# Side-chain changes in a nanobody against ribosomal protein eL22

The target is the eukaryotic large ribosomal subunit protein eL22.

Target sequence: MRDVQRTERRQQVEERKMQPKTGKKKKPALKFTVDCTHPVEDGIMDSCNFEQFLQERIKVNGKAGNLGGAVTIERNKSKITVTSEVPFSKRYLKYLTKKYLKKNNLRDWLRVVANSKESYELRYFQINQDEEEEEDED

Starting nanobody, numbered sequentially rather than by an antibody scheme: EVQLLESGGGEVQPGGSLRLSCAASGFAVSDNFMHWYRQAPGKQREWVSTINPGGITFYAESVKGRFTISRDNAKNTLYLQMSSLRAEDTAVYYCARLILLGGPQFVWGQGTLVTVKP

Predicted complex (target, then binder):
């Protein structure tokens, strides 16, 4: 109960920060990165395929499949960067990344780990850490 | 001991087709990440394609639409069907098994040479 209310309050604060009142000067766009270097270099994941998945699944105004310039997805080698002019949470990117891993049967081998406020990294499963990271999903 | 044995390489004309095979022993191909890599003369070994334990396939951009990775679990054999071959596909092709327990570790085959005559 308390964690749900805190999440909603944080989301509301973030939405207000990203809606400039003057309309002529924009706040900096939200920018989040998923570093896929390890699984891509090892040949178990295709970063172009993941980029396409995000383009198809990210919803803008409740509709998936049409980013319309509000959200830009860029791929630099094995790093996927999502830049958003509209409200977009880092947790939403984590959720979509986990969906991708599940669809591709990679959840047994890869975890989505926050390595900064604005980035995630895909890390291989380690025997002594697997259950602790699962609790952060929901 | 030999766990992976490639075959099916040879000489082919541009636009031609070849099918590479990789016979595996000591483990089930269906339970493993299985790969094809290639190495052209004087170049680094590069990833070509992967099939994961769930049967999902991935391809390097340079070979998408032209190469197909597959496996036959009854024969414990990995395949690479190559079509629309080009001169730049000339390389030694390697079958590889990726073991992820305790971090990634590759087991390589000996390789099979594919030559596409210009």
């Amino acid at each position: 109960m308390r964690d749900v209310q805190r999440t909603e309050r944080r989301q509301q604060v973030e939405e207000r920060k990203m809606q400039p009142k003057t309309g002529k000067k924009k706040k900096p766009a939200l920018k989040f990165t998923v570093d896929c270097t390890h699984p891509v270099e090892d040949g178990i994941m295709d970063s172009c395929n993941f980029e396409q998945f995000l383009q198809e699944r990210i919803k803008v105004n409740g509709k998936a499949g049409n980013l319309g310039g509000a959200v830009t997805i860029e791929r630099n080698k094995s790093k996927i960067t999502v830049t958003s002019e509209v409200p977009f949470s880092k947790r939403y990117l984590k959720y979509l990344t986990k969906k991708y891993l599940k669809k591709n049967n990679l959840r047994d081998w890869l975890r989505v780990v926050a390595n900064s406020k604005e980035s995630y990294e895909l890390r291989y499963f380690q025997i002594n850490q697997d259950e602790e990271e699962e609790e952060d999903e929901d | 001991e030999v766990q992976l044995l490639e075959s099916g390489g040879g000489e082919v004309q541009p636009g031609g087709s070849l099918r590479l095979s990789c016979a595996a022993s000591g483990f089930a191909v269906s339970d493993n990440f299985m790969h094809w890599y290639r190495q052209a003369p004087g170049k680094q070994r590069e990833w070509v394609s992967t099939i994961n334990p769930g049967g999902i396939t991935f391809y390097a951009e340079s070979v998408k639409g032209r190469f197909t990775i597959s496996r036959d679990n009854a024969k414990n054999t990995l395949y690479l069907q190559m079509s629309s071959l080009r001169a730049e596909d000339t390389a030694v092709y390697y079958c590889a098994r990726l073991i992820l327990l305790g971090g990634p570790q590759f087991v390589w085959g000996q390789g099979t040479l594919v030559t596409v005559k210009p």

All structures and effects on binding described here are inferred by computation, and none has been measured.

## Round 1: Phe33 to Ile

Changing the binder's Phe33 to Ile reduces predicted binding relative to the starting design, which serves as the reference until a variant surpasses it. The change replaces a flat aromatic ring in CDR1 with a smaller, branched side chain. Neither design can be placed reliably on the target, but the result hints that hydrophobic character alone is not enough here.

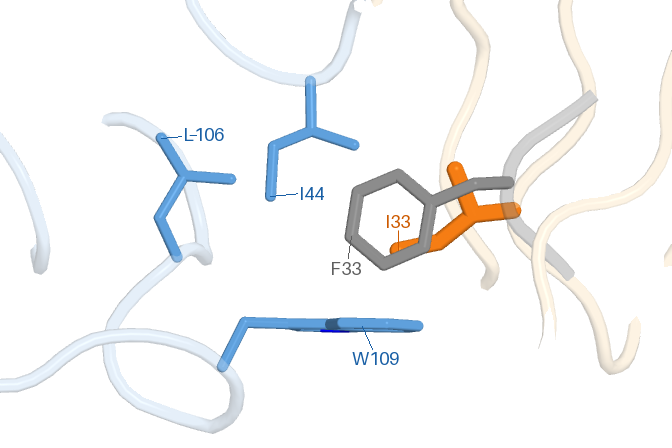
Phe33 to Ile, with the old side chain in gray, the new one in orange, and target residues Ile44, Leu106 and Trp109 in blue. Throughout, dashed lines are the polar contacts of just the one model drawn; some don't hold up in repeat predictions, and the text doesn't count them.

## Round 2: Leu100 to Tyr

Set Leu100 to Tyr against the reference, and the predicted advantage goes to the reference. Tyrosine brings a longer, more rigid side chain and a polar hydroxyl to this CDR3 position. The binding geometry is uncertain before and after, so the loss cannot be traced to a contact, and leucine stays.

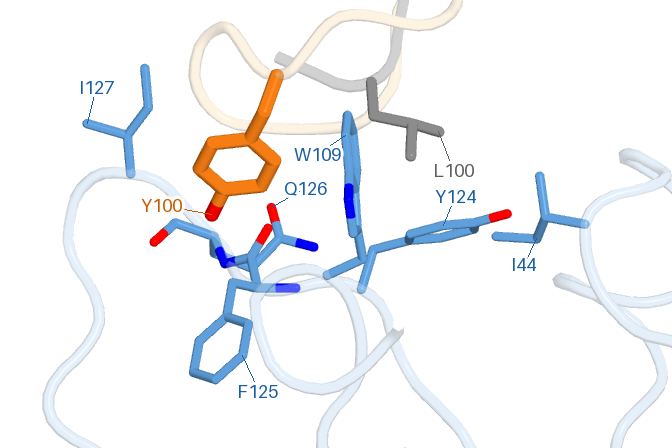
Leu100 to Tyr, shown with target residues including Trp109, Tyr124 and Phe125.

## Round 3: Phe58 to Thr

With Phe58 changed to Thr, the nanobody is expected to bind about as well as before. This CDR2 position gives up a large ring for a small, partly polar side chain, which suggests that the ring is dispensable, although there are no dependable contacts to confirm it. The change is not carried forward.

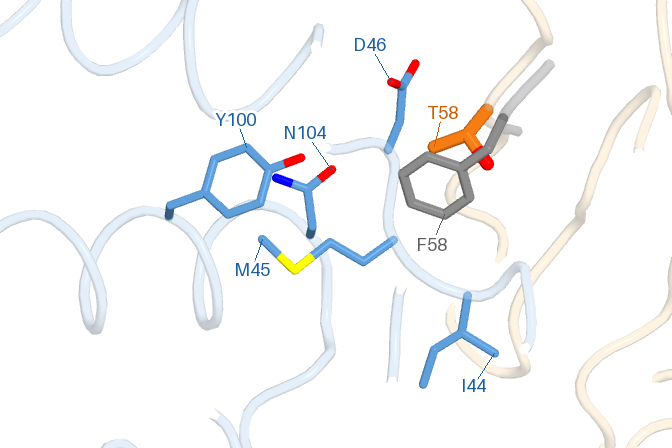
Phe58 to Thr, shown with target residues including Ile44, Met45 and Asp46.

## Round 4: Leu98 to Arg

The Leu98 to Arg variant is computed to bind less strongly than the reference. A compact hydrocarbon in CDR3 becomes a long, positively charged side chain. Removing such a charge from water is costly and could account for the loss, but neither model fixes where the residue lies against the target.

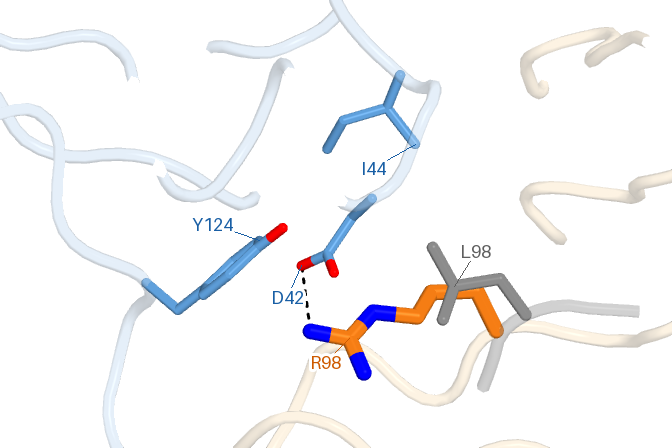
Leu98 to Arg, shown with target residues Asp42, Ile44 and Tyr124.

## Round 5: Leu98 to Ser

The effect of Leu98 to Ser is to weaken predicted binding, and the reference stands. The complex remains too uncertain for its contacts to be read. Since serine is small and uncharged, excess bulk or charge cannot be the only way to lose ground here, and lost nonpolar surface is a plausible cause.

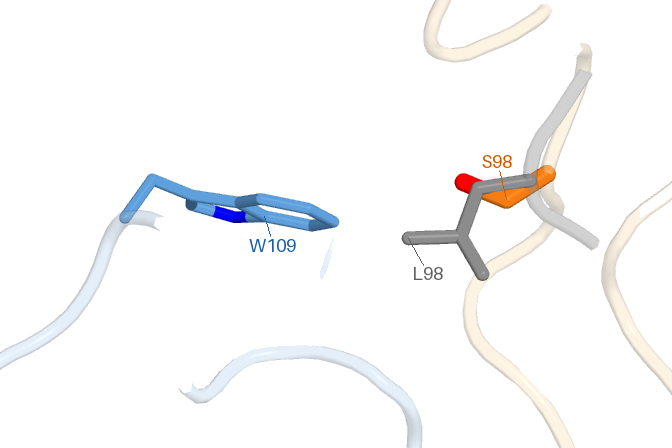
Leu98 to Ser, with the old binder laid onto the new pose and target residue Trp109 drawn.

## Round 6: Phe33 to Tyr

Between Phe33 to Tyr and the reference, the prediction favors the reference. The ring is preserved and only a hydroxyl is added at its tip. That group needs both room and a hydrogen-bond partner, and it may lack either, though no trustworthy geometry is available to show this.

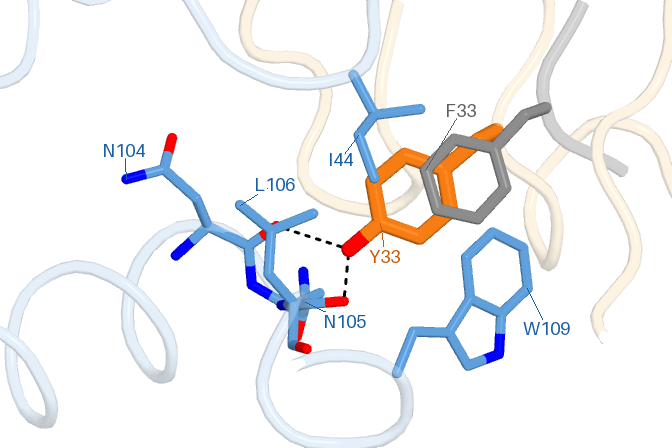
Phe33 to Tyr, shown with target residues Ile44, Asn104, Asn105, Leu106 and Trp109.

## Round 7: Leu98 to Gly

With Leu98 changed to Gly, the nanobody is expected to hold the target less tightly, so leucine is retained. Glycine removes the side chain and gives the CDR3 backbone more freedom. Either effect could hurt, and the poorly defined complex does not distinguish them.

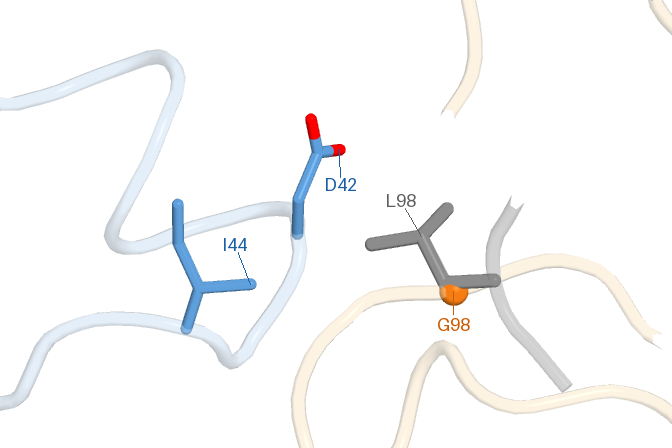
Leu98 to Gly, shown with target residues Asp42 and Ile44.

## Round 8: Phe58 to Asp

Modelled binding for the Phe58 to Asp variant is weaker than for the reference. Again, no reliable contacts explain the result. Because threonine is tolerated here, the negative charge of aspartate is a likelier cause than the loss of the ring.

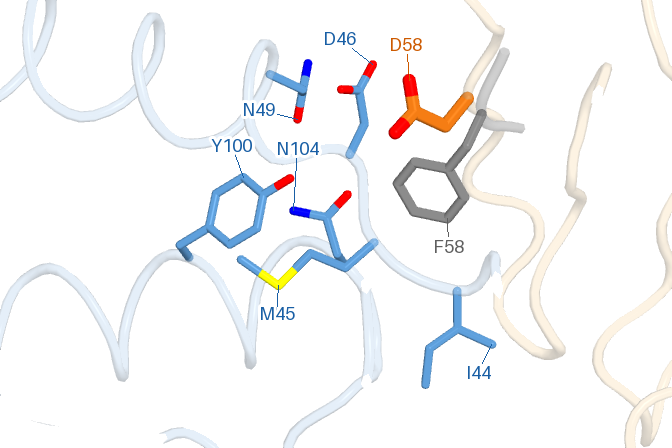
Phe58 to Asp, shown with target residues including Ile44, Met45, Asp46 and Asn49.

## Round 9: Phe33 to Leu

Changing Phe33 to Leu lowers predicted binding, and the nanobody's placement stays unresolved. Leucine branches differently from isoleucine, yet both fall short of phenylalanine, as does tyrosine. The position appears to prefer a ring that is both aromatic and wholly nonpolar.

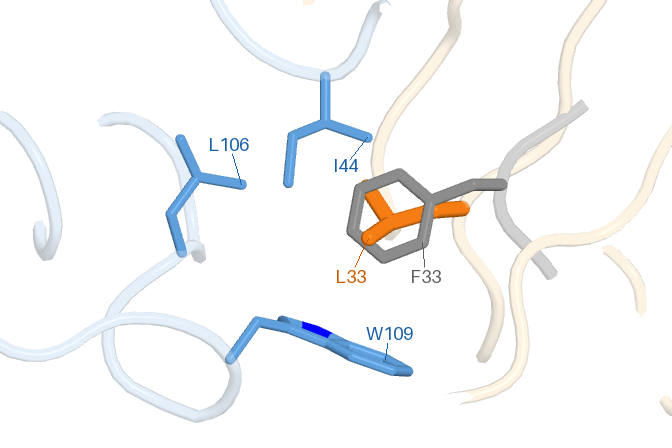
Phe33 to Leu, shown with target residues Ile44, Leu106 and Trp109.

## Round 10: Leu98 to Phe

Set Leu98 to Phe against the reference, and the variant has a large predicted advantage. With leucine the nanobody has no well-defined position on the target. With phenylalanine it has one, in which the new ring rests against the target's Asp42, Ile44, Trp109 and Tyr124.

These residues are spread along the sequence but together form a largely hydrophobic, aromatic patch. A broad ring probably spans it better than leucine can, which also fits the losses with serine and glycine, both too small, and with charged arginine. The Phe98 variant becomes the reference.

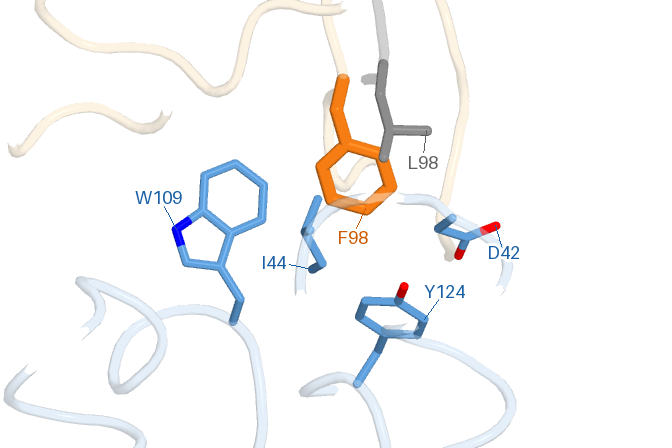
Leu98 to Phe, shown with target residues Asp42, Ile44, Trp109 and Tyr124.

## Round 11: Pro53 to Arg

With Pro53 changed to Arg, the nanobody is expected to bind far less tightly. In the reference, this CDR2 proline touches Asn105 in a target loop, whereas the variant no longer settles into a credible complex. Proline may hold CDR2 in a suitable shape, or arginine may be too large for the space. Proline is kept.

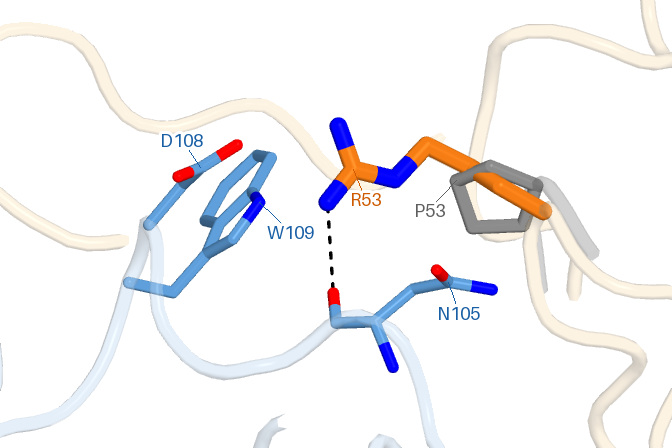
Pro53 to Arg, shown with target residues Asn105, Asp108 and Trp109.

## Round 12: Phe58 to Met

The Phe58 to Met variant is computed to bind more strongly than the reference. Both side chains lie along the target loop formed by Ile44, Met45 and Asp46, and a hydrogen bond from the backbone of binder Gly54 to target Asn105 is lost, so the contacts alone do not explain the gain.

Flexible methionine may follow the loop more closely than a rigid ring does. That reading fits the earlier tolerance of threonine, while the target's nearby Asp46 could explain why aspartate fares poorly. Met58 joins Phe98 in the new reference.

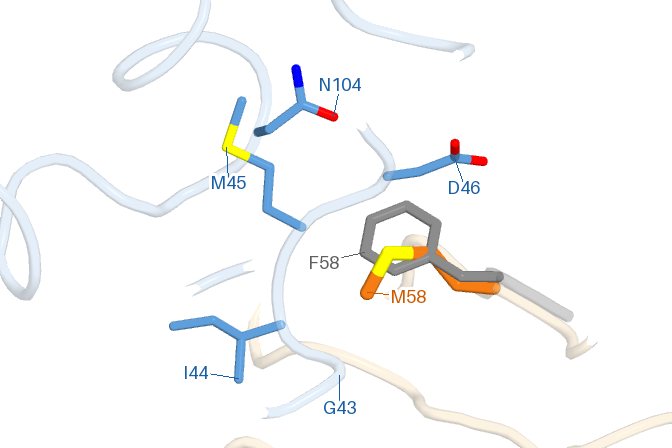
Phe58 to Met, shown with target residues Gly43, Ile44, Met45, Asp46 and Asn104.

## Round 13: Phe33 to Ser

The effect of Phe33 to Ser is a steep fall in predicted binding. In the reference, the ring nestles among the target's Ile44, Leu106 and Trp109, and with serine the complex loses its defined arrangement. A small polar group presumably cannot cover this hydrophobic surface. Phenylalanine stays, having outperformed every replacement tried.

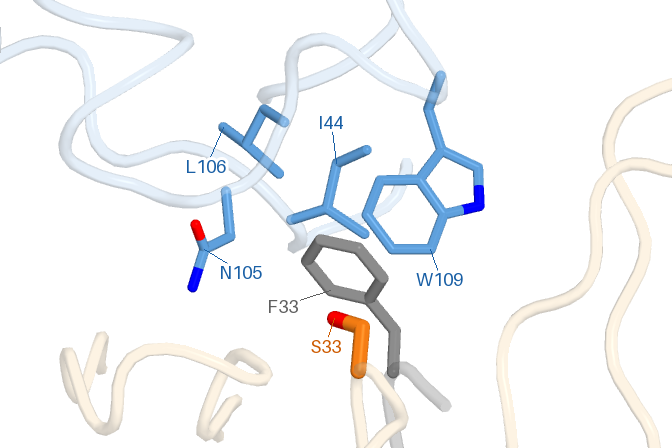
Phe33 to Ser, shown with target residues Ile44, Asn105, Leu106 and Trp109.

## Round 14: Leu100 to Arg

Between Leu100 to Arg and the reference, the prediction favors the reference by a wide margin. Leucine sits against the target's Trp109 and Tyr124. Arginine still meets Trp109, reaches Phe125 and Gln126, and forms hydrogen bonds to the target backbone at Asp108 and Phe125, but it gives up Tyr124.

The new bonds apparently fail to repay the lost packing and the cost of drawing a charge out of water. Together with the tyrosine result, this suggests a site suited to a compact hydrophobic side chain, and leucine remains.

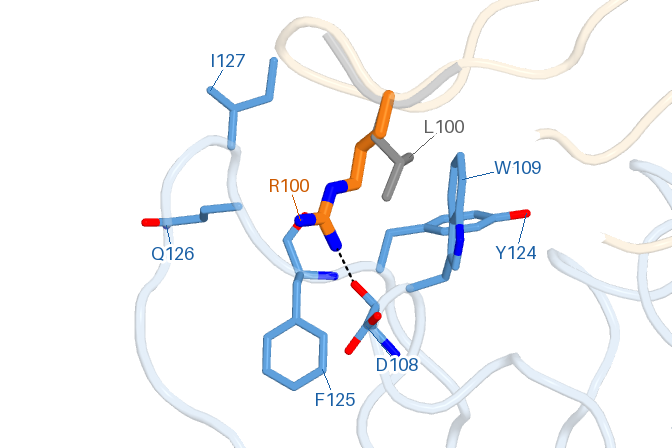
Leu100 to Arg, shown with target residues including Asp108, Trp109, Tyr124, Phe125 and Gln126.

## Round 15: Phe106 to Lys

With its CDR3 residue Phe106 changed to Lys, the nanobody is expected to bind more tightly. Phenylalanine leans against Asp42 in a target helix, whereas lysine donates a hydrogen bond to that residue's backbone. An amino group probably suits this polar spot better than a hydrophobic ring. Its charge may also complement the aspartate, although no salt bridge is modelled. The change is kept.

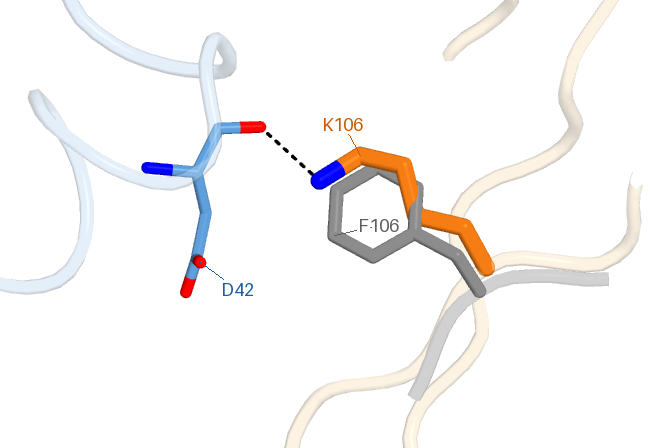
Phe106 to Lys, shown with target residue Asp42.

## Phe58 to Met, Leu98 to Phe and Phe106 to Lys together

The best design of the series carries these three changes: EVQLLESGGGEVQPGGSLRLSCAASGFAVSDNFMHWYRQAPGKQREWVSTINPGGITMYAESVKGRFTISRDNAKNTLYLQMSSLRAEDTAVYYCARFILLGGPQKVWGQGTLVTVKP

Its predicted binding is far stronger than that of the starting nanobody, although the interface is modelled with only moderate confidence.

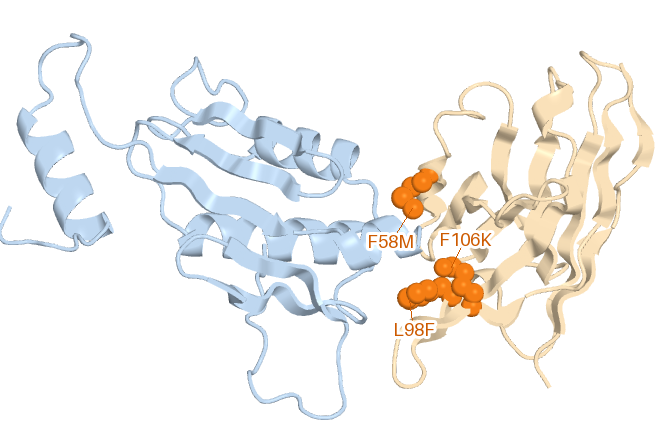
The whole final complex, with the target in pale blue, the binder in pale orange and the side chains that differ from the start as orange spheres.

## What eL22 wants from a binder

The predictions favor close hydrophobic cover of the target's Ile44, Leu106, Trp109 and Tyr124. The binder supplies it with phenylalanine at positions 33 and 98 and a compact leucine at 100. Around this core, the preferred binder residues are proline at 53, a flexible nonpolar methionine at 58, and lysine at 106 as a hydrogen-bond donor to target Asp42.

Other contacts in the final model come from positions that are never varied, so their importance is untested. Binder His35, Trp47 and Thr50 surround target Gly43, with Thr50 hydrogen-bonded to its backbone. Binder Asn52 and Ile56 engage target Asn104, binder Pro104 touches target Tyr124, and the bond from binder Gly54 to target Asn105 is present again.

The predictions argue against smaller or more polar side chains at binder positions 33 and 98, tyrosine at 100, an acid at 58, and arginine at 53, 98 or 100. They favor a new hydrogen bond where the aromatic patch stays covered, but not where it comes at the expense of that packing.